# Fitting a minibinder to a UPF0113 protein

How can a small protein fit a surface that mixes exposed backbone, oily side chains and both kinds of charge? Burying the oily groups is favorable, but polar groups stripped of water need new partners. That is the problem posed by this site on the UPF0113 domain-containing protein from Candidatus Lokiarchaeota archaeon.

Target sequence: MNTFRLINKIEKSIINNSLLKFSSEVFSYFKKKEYRFYIFINDEQRKSKFPLIYLVPYENSNILEEKLKSENVNTAGIYFGFIKKGMFHLSLEGAEFLRNQQILPNSNKITINEKGEKSILYGNDILKSVITKIPSKLKKDDLLAVFNQENEIIAIARATIDSSSFQNLKFNQKVAQNLVDKGYYLRRRQ

Starting binder, 91 residues: MRDFYIFIAEGGSDLSLQQRASALRYARRLLRLLPPDDAARVGRRIESARRILSDRRRAAARSPDGVVRLTDAELDRIEDAAAAVWRRLRR

The two are predicted to dock like this:
């Protein structure tokens, strides 16, 4: 049984805490009441799936609420992220949304070359050798949107180093852990 | 408005229409990494799948309820098209 509904108070606190830590500008953007947060919960017993967070424009909320009364809605709006172990995690589509709203911080962007892009598609972590652009103020555990040479977001990663350490790394050393990548969408069919 | 769709699938689905559109768009861009013959063949599959999704979005925009509906066969074609790029790249 699937549940698609507005977030509750606890879920709102989880999302807000993560957004505020990520960027005060992003947090403030959502106070403008242009979007509502919805949650999708898949209650399949054999597979543990994380709750998914969707953005629904306020103007479309009434139509969605009417459909939720009469139909089993799979998804609606913009996939923004998921909740895992009490924390909100931004999705690829969520990062793209923030970028489109011009509120994705430059301090959260790295750019990789074509070799790096191909490696990311296999689910591999990001090594120094493939990075063509890195923020000057990077801290360990920072969330990073990973861009290819075509200026597309192709992964979300977590920094494993500080920017002060970057120059001293060897080319084969890890700079960021691949958390989610677009290769997942391609690898789904075996 | 233009980023809002209600999606219903008969067999259930864990991916949104946004994710599927993103996957197809990215698969299309990856064609440049394939040999020309493969790129042409796989490219036609990707464009066919993108057209399915585009047609259903346009139909939803004209309907009173704004709902996008996809059959299992349509979902299979969309996912197969994206996966075709991967099968060529992993070689």
């Amino acid at each position: 049984m699937n549940t698609f509904r507005l977030i509750n108070k606890i879920e709102k606190s989880i999302i807000n805490n993560s957004l505020l830590k990520f960027s005060s500008e992003v947090f403030s953007y959502f106070k403008k009441k242009e979007y509502r947060f919805y949650i999708f919960i898949n209650d399949e017993q054999r597979k543990s799936k994380f709750p998914l967070i969707y953005l629904v424009p306020y103007e479309n909320s009434n139509i969605l609420e009417e459909k939720l009364k009469s139909e089993n809605v799979n998804t609606a709006g913009i996939y923004f992220g998921f909740i895992k172990k009490g924390m909100f995690h931004l999705s690829l589509e969520g990062a793209e949304f923030l970028r489109n709203q011009q509120i994705l911080p430059n301090s959260n962007k790295i750019t990789i070359n074509e070799k790096g892009e191909k490696s990311i598609l296999y689910g591999n972590d990001i090594l120094k050798s493939v990075i063509t652009k890195i923020p000057s103020k990077l801290k360990k555990d920072d969330l990073l949107a990973v861009f290819n040479q075509e200026n597309e977001i192709i992964a979300i990663a977590r920094a494993t180093i500080d920017s002060s350490s970057f120059q001293n790394l060897k080319f084969n050393q890890k700079v960021a852990q691949n958390l989610v990548d677009k290769g997942y969408y391609l690898r789904r069919r075996q | 408005m233009r980023d809002f769709y209600i999606f219903i699938a008969e067999g259930g689905s864990d991916l949104s229409l946004q994710q599927r559109a993103s996957a197809l768009r990215y698969a299309r861009r990856l064609l440049r990494l394939l040999p020309p013959d493969d790129a042409a063949r796989v490219g036609r599959r990707i464009e066919s799948a993108r057209r399915i999704l585009s047609d259903r979005r346009r139909a939803a925009a004209r309907s009173p309820d704004g709902v996008v509906r996809l059959t299992d066969a349509e979902l299979d074609r969309i996912e197969d098209a994206a996966a075709a790029v991967w099968r060529r790249l992993r070689r």

All structures and binding effects here are computed, not measured. Each trial modifies the baseline, meaning the best design so far, and is compared with it. Residues belong to the binder unless marked as the target's.

## Trial 1: Asparagine in place of Asp3, valine in place of Phe4, lysine in place of Asp76

Does this variant become less sticky toward the target?

Prediction: Yes, far less sticky.

Loop residue Phe4 lies against target Val56, Pro57, Asn60, Ala76 and Gly77. The smaller valine covers less of this patch, and Tyr5 loses its backbone hydrogen bond to target Gly77. Asn3 leaves target Ile78, while Lys76 forfeits a salt bridge to target Arg189. Any of these losses could contribute. The baseline stands.

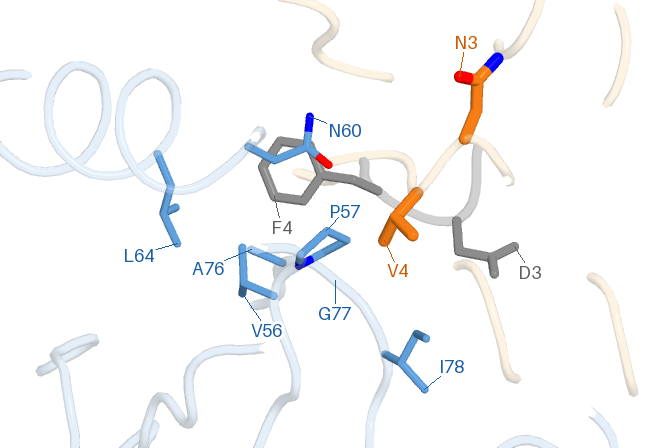
Valine in place of Phe4 and asparagine in place of Asp3 near target Pro57 and Ile78, with old side chains gray, new ones orange and target residues blue. Throughout, dashed lines are the polar contacts of just the one model drawn; the discussion ignores those that don't recur across predictions.

## Trial 2: Lysine in place of Gln18, glutamine in place of Arg69

Would this pair make binding worse or better?

Prediction: Worse.

In the first helix, Gln18 touches target Ile78 and Glu93 and hydrogen-bonds to the backbone of target Tyr79. Lysine only grazes that isoleucine. On the second strand, Gln69 loses arginine's salt bridge to target Glu71. Their effects cannot be separated, and neither is kept.

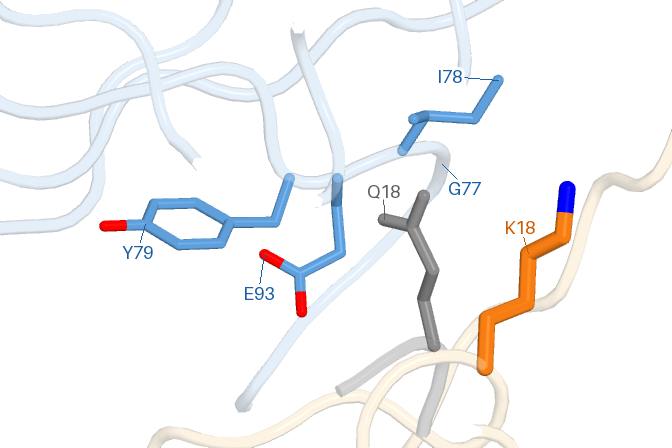
Lysine in place of Gln18, near target Ile78, Tyr79 and Glu93.

## Trial 3: Leucine in place of Phe7, aspartate in place of Gly12, proline in place of Ser13, methionine in place of Ala82

What is the effect on binding?

Prediction: Positive.

In the loop, Asp12 gains a salt bridge to target Arg46, and Pro13 settles against target Asn74. Leu7 preserves the first strand's backbone pairing with target Asn74 and Thr75, while Met82 makes only glancing contact. The loop may explain the gain, though no substitution is isolated. All four enter the baseline.

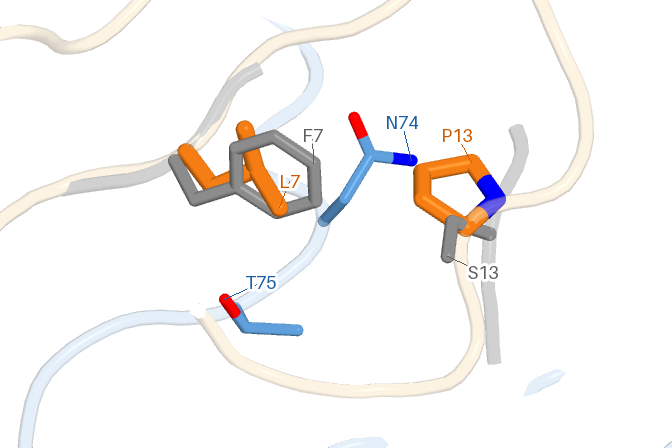
Leucine in place of Phe7 and proline in place of Ser13, near target Asn74 and Thr75.

## Trial 4: Leucine in place of Ile6, arginine in place of Asp12, glutamate in place of Gln19, serine in place of Val85

Does the binder lose stickiness?

Prediction: Yes, a great deal.

Leu6 loses isoleucine's packing against target Leu64, Lys67 and Val73, suggesting that shape matters here. Glu19 gives up a hydrogen bond to target Tyr185 and puts negative charge beside target Glu93. Arg12 and Ser85 lose contact with target Arg46 and Leu186, respectively. None is retained.

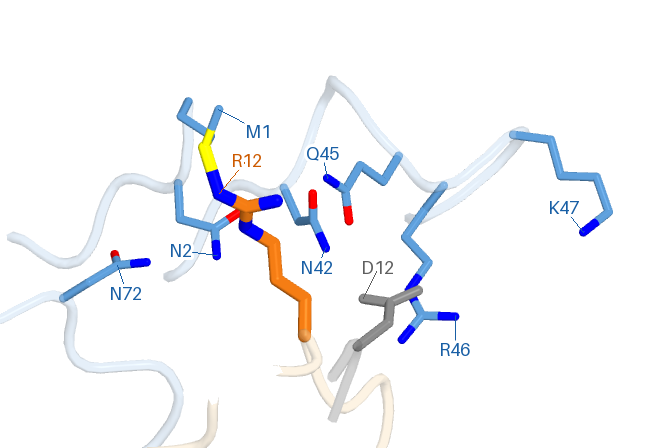
Arginine in place of Asp12, near target Arg46 and Lys47.

## Trial 5: Glutamate in place of Asp76, serine in place of Asp80

Would binding be worse or better?

Prediction: Neither, to any clear degree.

On the third helix, Glu76 maintains the salt bridge to target Arg189, while Ser80 drops its own. Asp80 may be dispensable with other acids nearby. The baseline is unchanged.

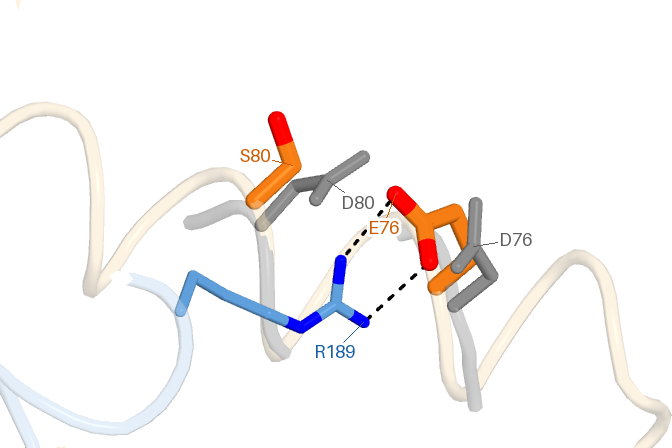
Glutamate in place of Asp76 and serine in place of Asp80, near target Arg189.

## Trial 6: Glycine in place of Asp3, glutamate in place of Asp14, phenylalanine in place of Trp86

What is the effect on binding?

Prediction: Neutral.

Asp3 has no lasting contact to lose, and Glu14 still pairs with target Arg188. In the third helix, Phe86 meets target Leu121, Tyr122, Leu186 and Arg187 as tryptophan does, so a smaller ring seems sufficient. The baseline stays.

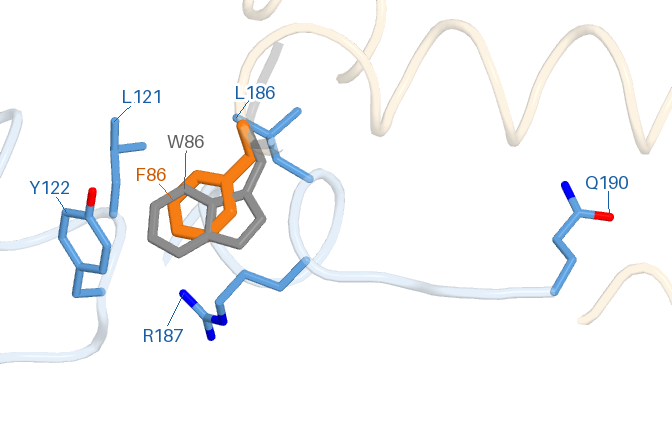
Phenylalanine in place of Trp86, near target Leu121, Tyr122 and Leu186.

## Trial 7: Glycine in place of Asp12, alanine in place of Pro13, aspartate in place of Gln18

Is this variant less sticky toward the target?

Prediction: No, it becomes stickier.

The direct contacts do not explain this. Gly12 loses the bridge to target Arg46, Ala13 still touches target Asn74, and Asp18 surrenders glutamine's packing and hydrogen bond. Elsewhere, Phe4 gains contact with target Ala76 and Gly77, and Gln19 with target Tyr185, so the binder may sit more snugly. All three substitutions carry forward.

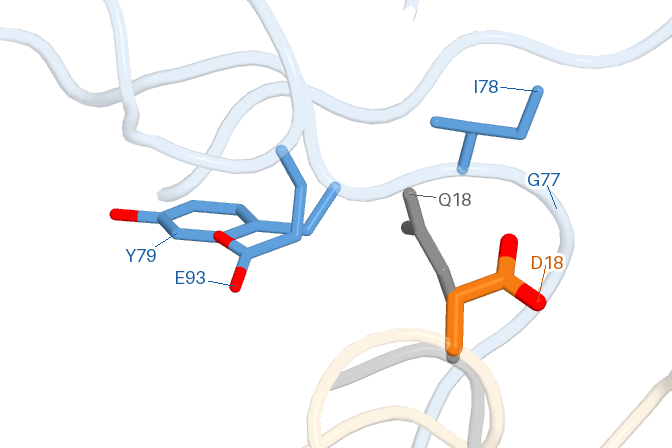
Aspartate in place of Gln18, near target Gly77, Ile78 and Glu93.

## Trial 8: Glutamate in place of Asp14, methionine in place of Glu79

Would these substitutions make a worse binder or a better one?

Prediction: Far worse.

Both original acids form salt bridges with target Arg188, and both bridges vanish. Methionine rests against the arginine but cannot balance its charge. Since Glu14 is tolerated in trial 6, Met79 is the likelier culprit. Both are discarded.

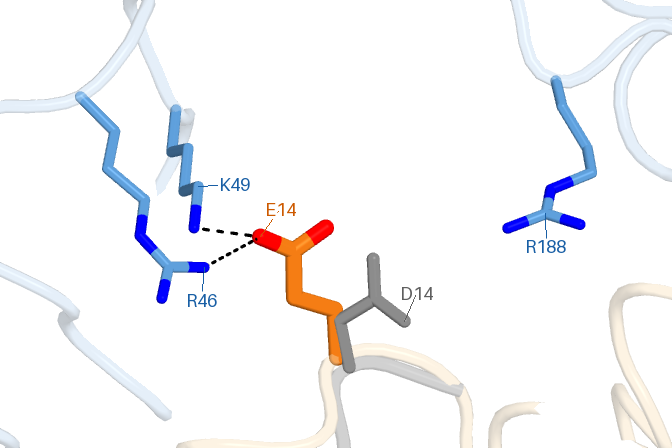
Glutamate in place of Asp14, near target Lys49 and Arg188.

## Trial 9: Glutamate in place of Asp14, phenylalanine in place of Trp86

What is this pair's effect on binding?

Prediction: Essentially neutral.

With Glu79 present, Glu14 keeps the bridge to target Arg188, adds another to target Lys49 and hydrogen-bonds to target Tyr184. Phe86 preserves tryptophan's contacts. The extra polar links bring no evident gain, and the baseline holds.

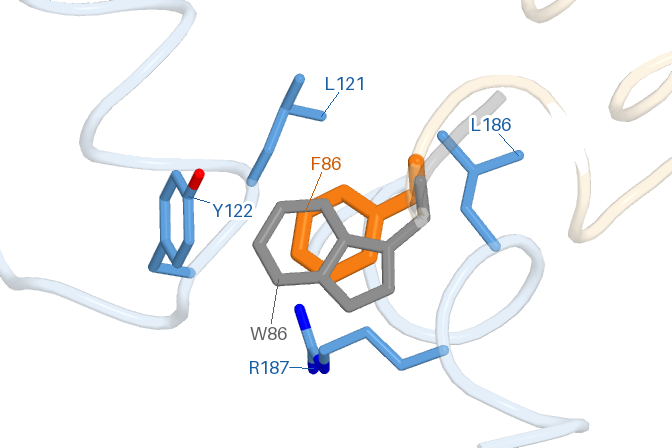
Phenylalanine in place of Trp86, near target Tyr122, Leu186 and Arg187.

## Trial 10: Tryptophan in place of Asp14, glutamate in place of Asp76

Does the binder become less sticky?

Prediction: Yes, less sticky.

Trp14 trades the bridge to target Arg188 for packing against target Phe40, Lys49 and Leu52. Glu76 gains a bridge to target Arg189, but Ala13 and Tyr26 lose packing. The bulky ring may displace its neighbors. Neither substitution is kept.

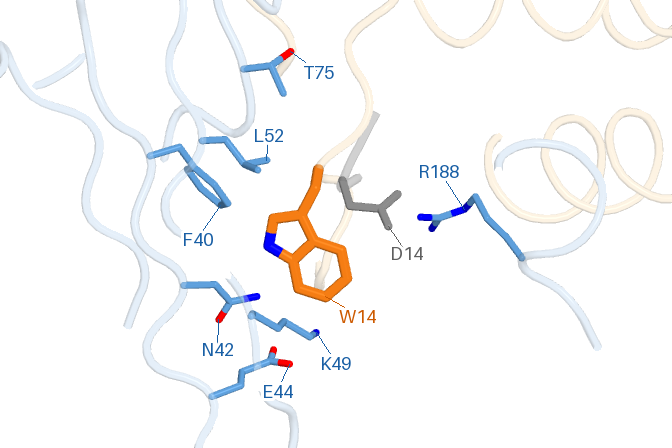
Tryptophan in place of Asp14, near target Phe40, Lys49 and Leu52.

## Trial 11: Leucine in place of Ala13, aspartate in place of Ala83, phenylalanine in place of Leu89

Would this trio leave binding worse or better?

Prediction: Much worse.

Leu13 loosens contact with target Asn74, whereas Asp83 meets target Arg189 and Phe89 reaches target Lys118 and Leu121. The cause is unclear, though Tyr26 loses contact with target Leu186 and Arg32 with target Glu114. The baseline remains.

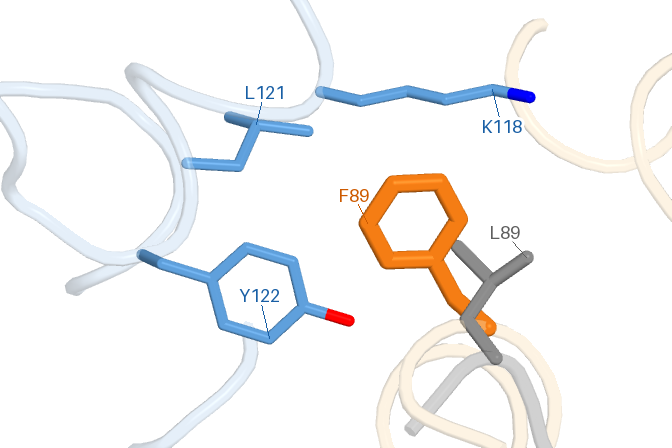
Phenylalanine in place of Leu89, near target Lys118, Leu121 and Tyr122.

## Trial 12: Isoleucine in place of Leu7, serine in place of Ala23, glutamate in place of Asp65, valine in place of Glu79

What is the effect on binding, briefly?

Prediction: Strongly negative.

Ile7, Ser23 and Glu65 preserve their predecessors' contacts. Val79, however, loses the bridge to target Arg188 and the packing against target Arg189, making the missing acid the leading suspect. Nothing carries forward.

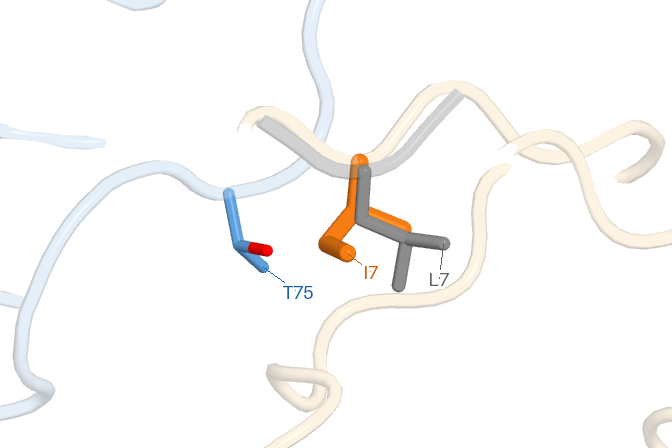
Isoleucine in place of Leu7, beside target Thr75.

## Trial 13: Asparagine in place of Tyr26, glutamate in place of Val67

Does stickiness toward the target fall?

Prediction: Yes, sharply.

From the first helix, Tyr26 contacts target Leu121, Ile154, Lys182 and Leu186 and hydrogen-bonds to target Glu117. Small, polar asparagine retains only the lysine contact. That loss probably outweighs the new salt bridge between Glu67 and target Lys67. The baseline stands.

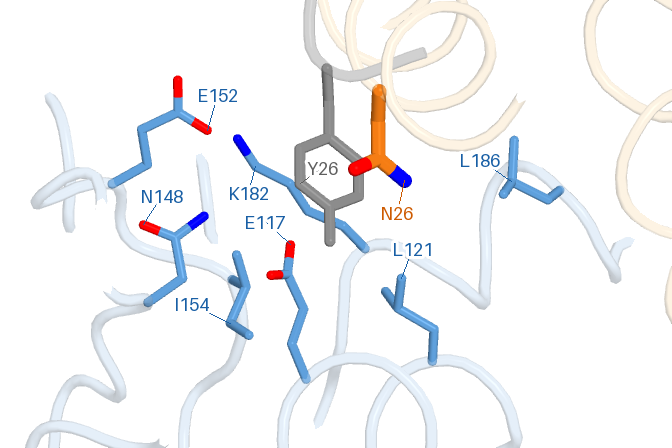
Asparagine in place of Tyr26, near target Glu117, Leu121, Ile154 and Lys182.

## Trial 14: Phenylalanine in place of both Gly66 and Trp86

Would the design bind worse or better?

Prediction: Better.

Loop residue Phe66 reaches target Ile63, where glycine makes no lasting contact. Phe86 keeps tryptophan's partners, and Asp14 gains a bridge to target Lys49. Earlier variants containing Phe86 are neutral, which points toward the new hydrophobic contact without isolating it. Both substitutions join the baseline.

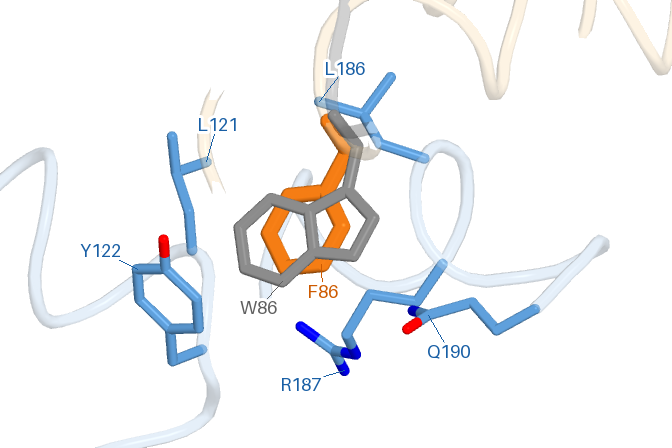
Phenylalanine in place of Trp86, near target Leu121, Tyr122 and Arg187.

## Trial 15: Proline in place of Ala13, glutamate in place of both Asp14 and Pro64, glutamine in place of Asp18

What is the effect on binding?

Prediction: Negative.

Gln18 recovers its old contacts, but Glu14 loses the bridge to target Lys49, and Phe4 slips from target Ala76. Contacts at positions 13 and 64 hardly change. As in trial 7, richer contact at position 18 need not mean a better design. None is retained.

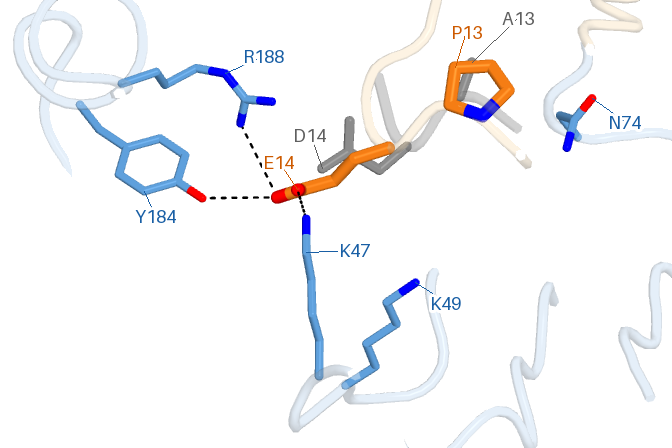
Glutamate in place of Asp14 and proline in place of Ala13, near target Lys49, Asn74 and Arg188.

## Trial 16: Proline in place of Ala13, glutamate in place of Asp14, methionine in place of Glu79

Is this binder less sticky?

Prediction: Yes, much less.

Pro13 only brushes target Asn74. Glu14 holds target Lys49, but neither it nor Met79 bridges to target Arg188. As in trial 8, losing that charge pairing plausibly explains the drop. The baseline holds.

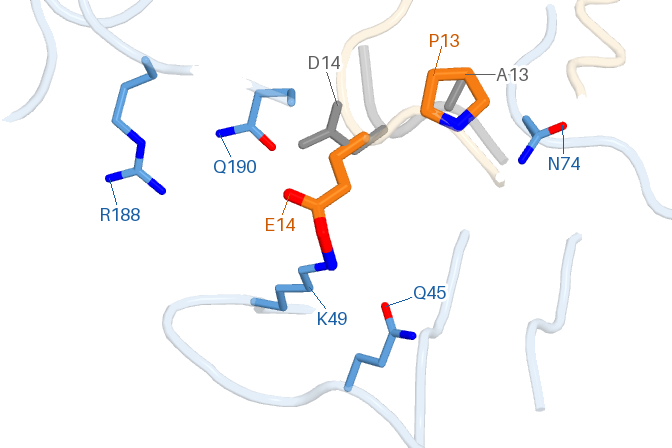
Glutamate in place of Asp14 and proline in place of Ala13, near target Gln45, Lys49, Asn74 and Arg188.

## Trial 17: Methionine in place of Glu79, phenylalanine in place of Val85

Would binding get worse or better?

Prediction: Far worse.

Met79 loses glutamate's contacts with target Arg188 and Arg189, while Phe85 gains packing against target Leu186. Here the drop comes without a substitution at position 14, strengthening the case for Glu79. Both are discarded.

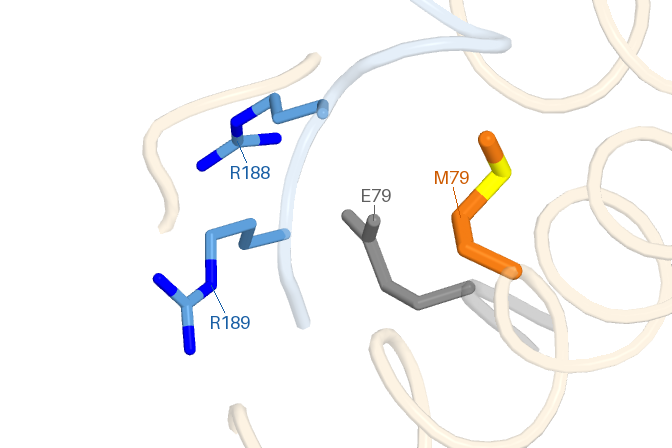
Methionine in place of Glu79, near target Arg188 and Arg189.

## Trial 18: Leucine in place of Ile8, isoleucine in place of Ser16, lysine in place of Leu33, tyrosine in place of Pro64

What is their combined effect on binding?

Prediction: Negative.

Leu8 adds contact with target Val73, Ile16 shifts from target Thr75 to target Tyr79, and Lys33 bridges to target Glu114. Tyr64 remains peripheral. Meanwhile, Phe4 leaves target Pro57 and contacts around target Asn74 rearrange. No single cause stands out, and the baseline stays.

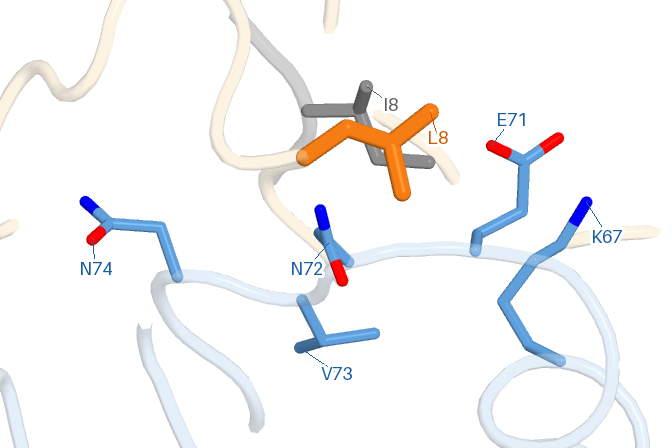
Leucine in place of Ile8, near target Lys67, Glu71 and Val73.

## What this target wants from a binder

The best design comes from trial 14. Its interface is confidently modelled, and it is predicted to bind far better than the start. It carries Leu7, Ala13, Asp18, Phe66, Met82 and Phe86, with position 12 back at glycine.

Final sequence: MRDFYILIAEGGADLSLDQRASALRYARRLLRLLPPDDAARVGRRIESARRILSDRRRAAARSPDFVVRLTDAELDRIEDAMAAVFRRLRR

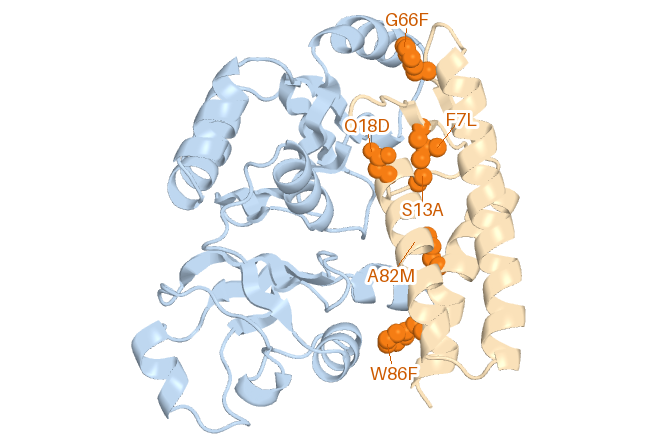
The final complex, with the target pale blue, the binder pale orange and side chains that differ from the start as orange spheres.

Because every trial combines substitutions, preferences at single positions are inferences. Along the first strand and its loop, the predictions favor backbone pairing with target Asn74, Thr75 and Gly77, supported by aromatic Phe4 and branched Ile6. They favor rings at positions 26 and 86 against target Leu121 and Leu186, with tryptophan or phenylalanine serving at 86, and probably a ring at 66 beside target Ile63.

Near target Arg188, the predictions favor acids at positions 14 and 79; every variant lacking Glu79 fares far worse. They disfavor exchanging those acids for hydrophobic groups, shrinking Phe4 or Tyr26, and putting an acid in place of neutral Gln19 beside target Glu93.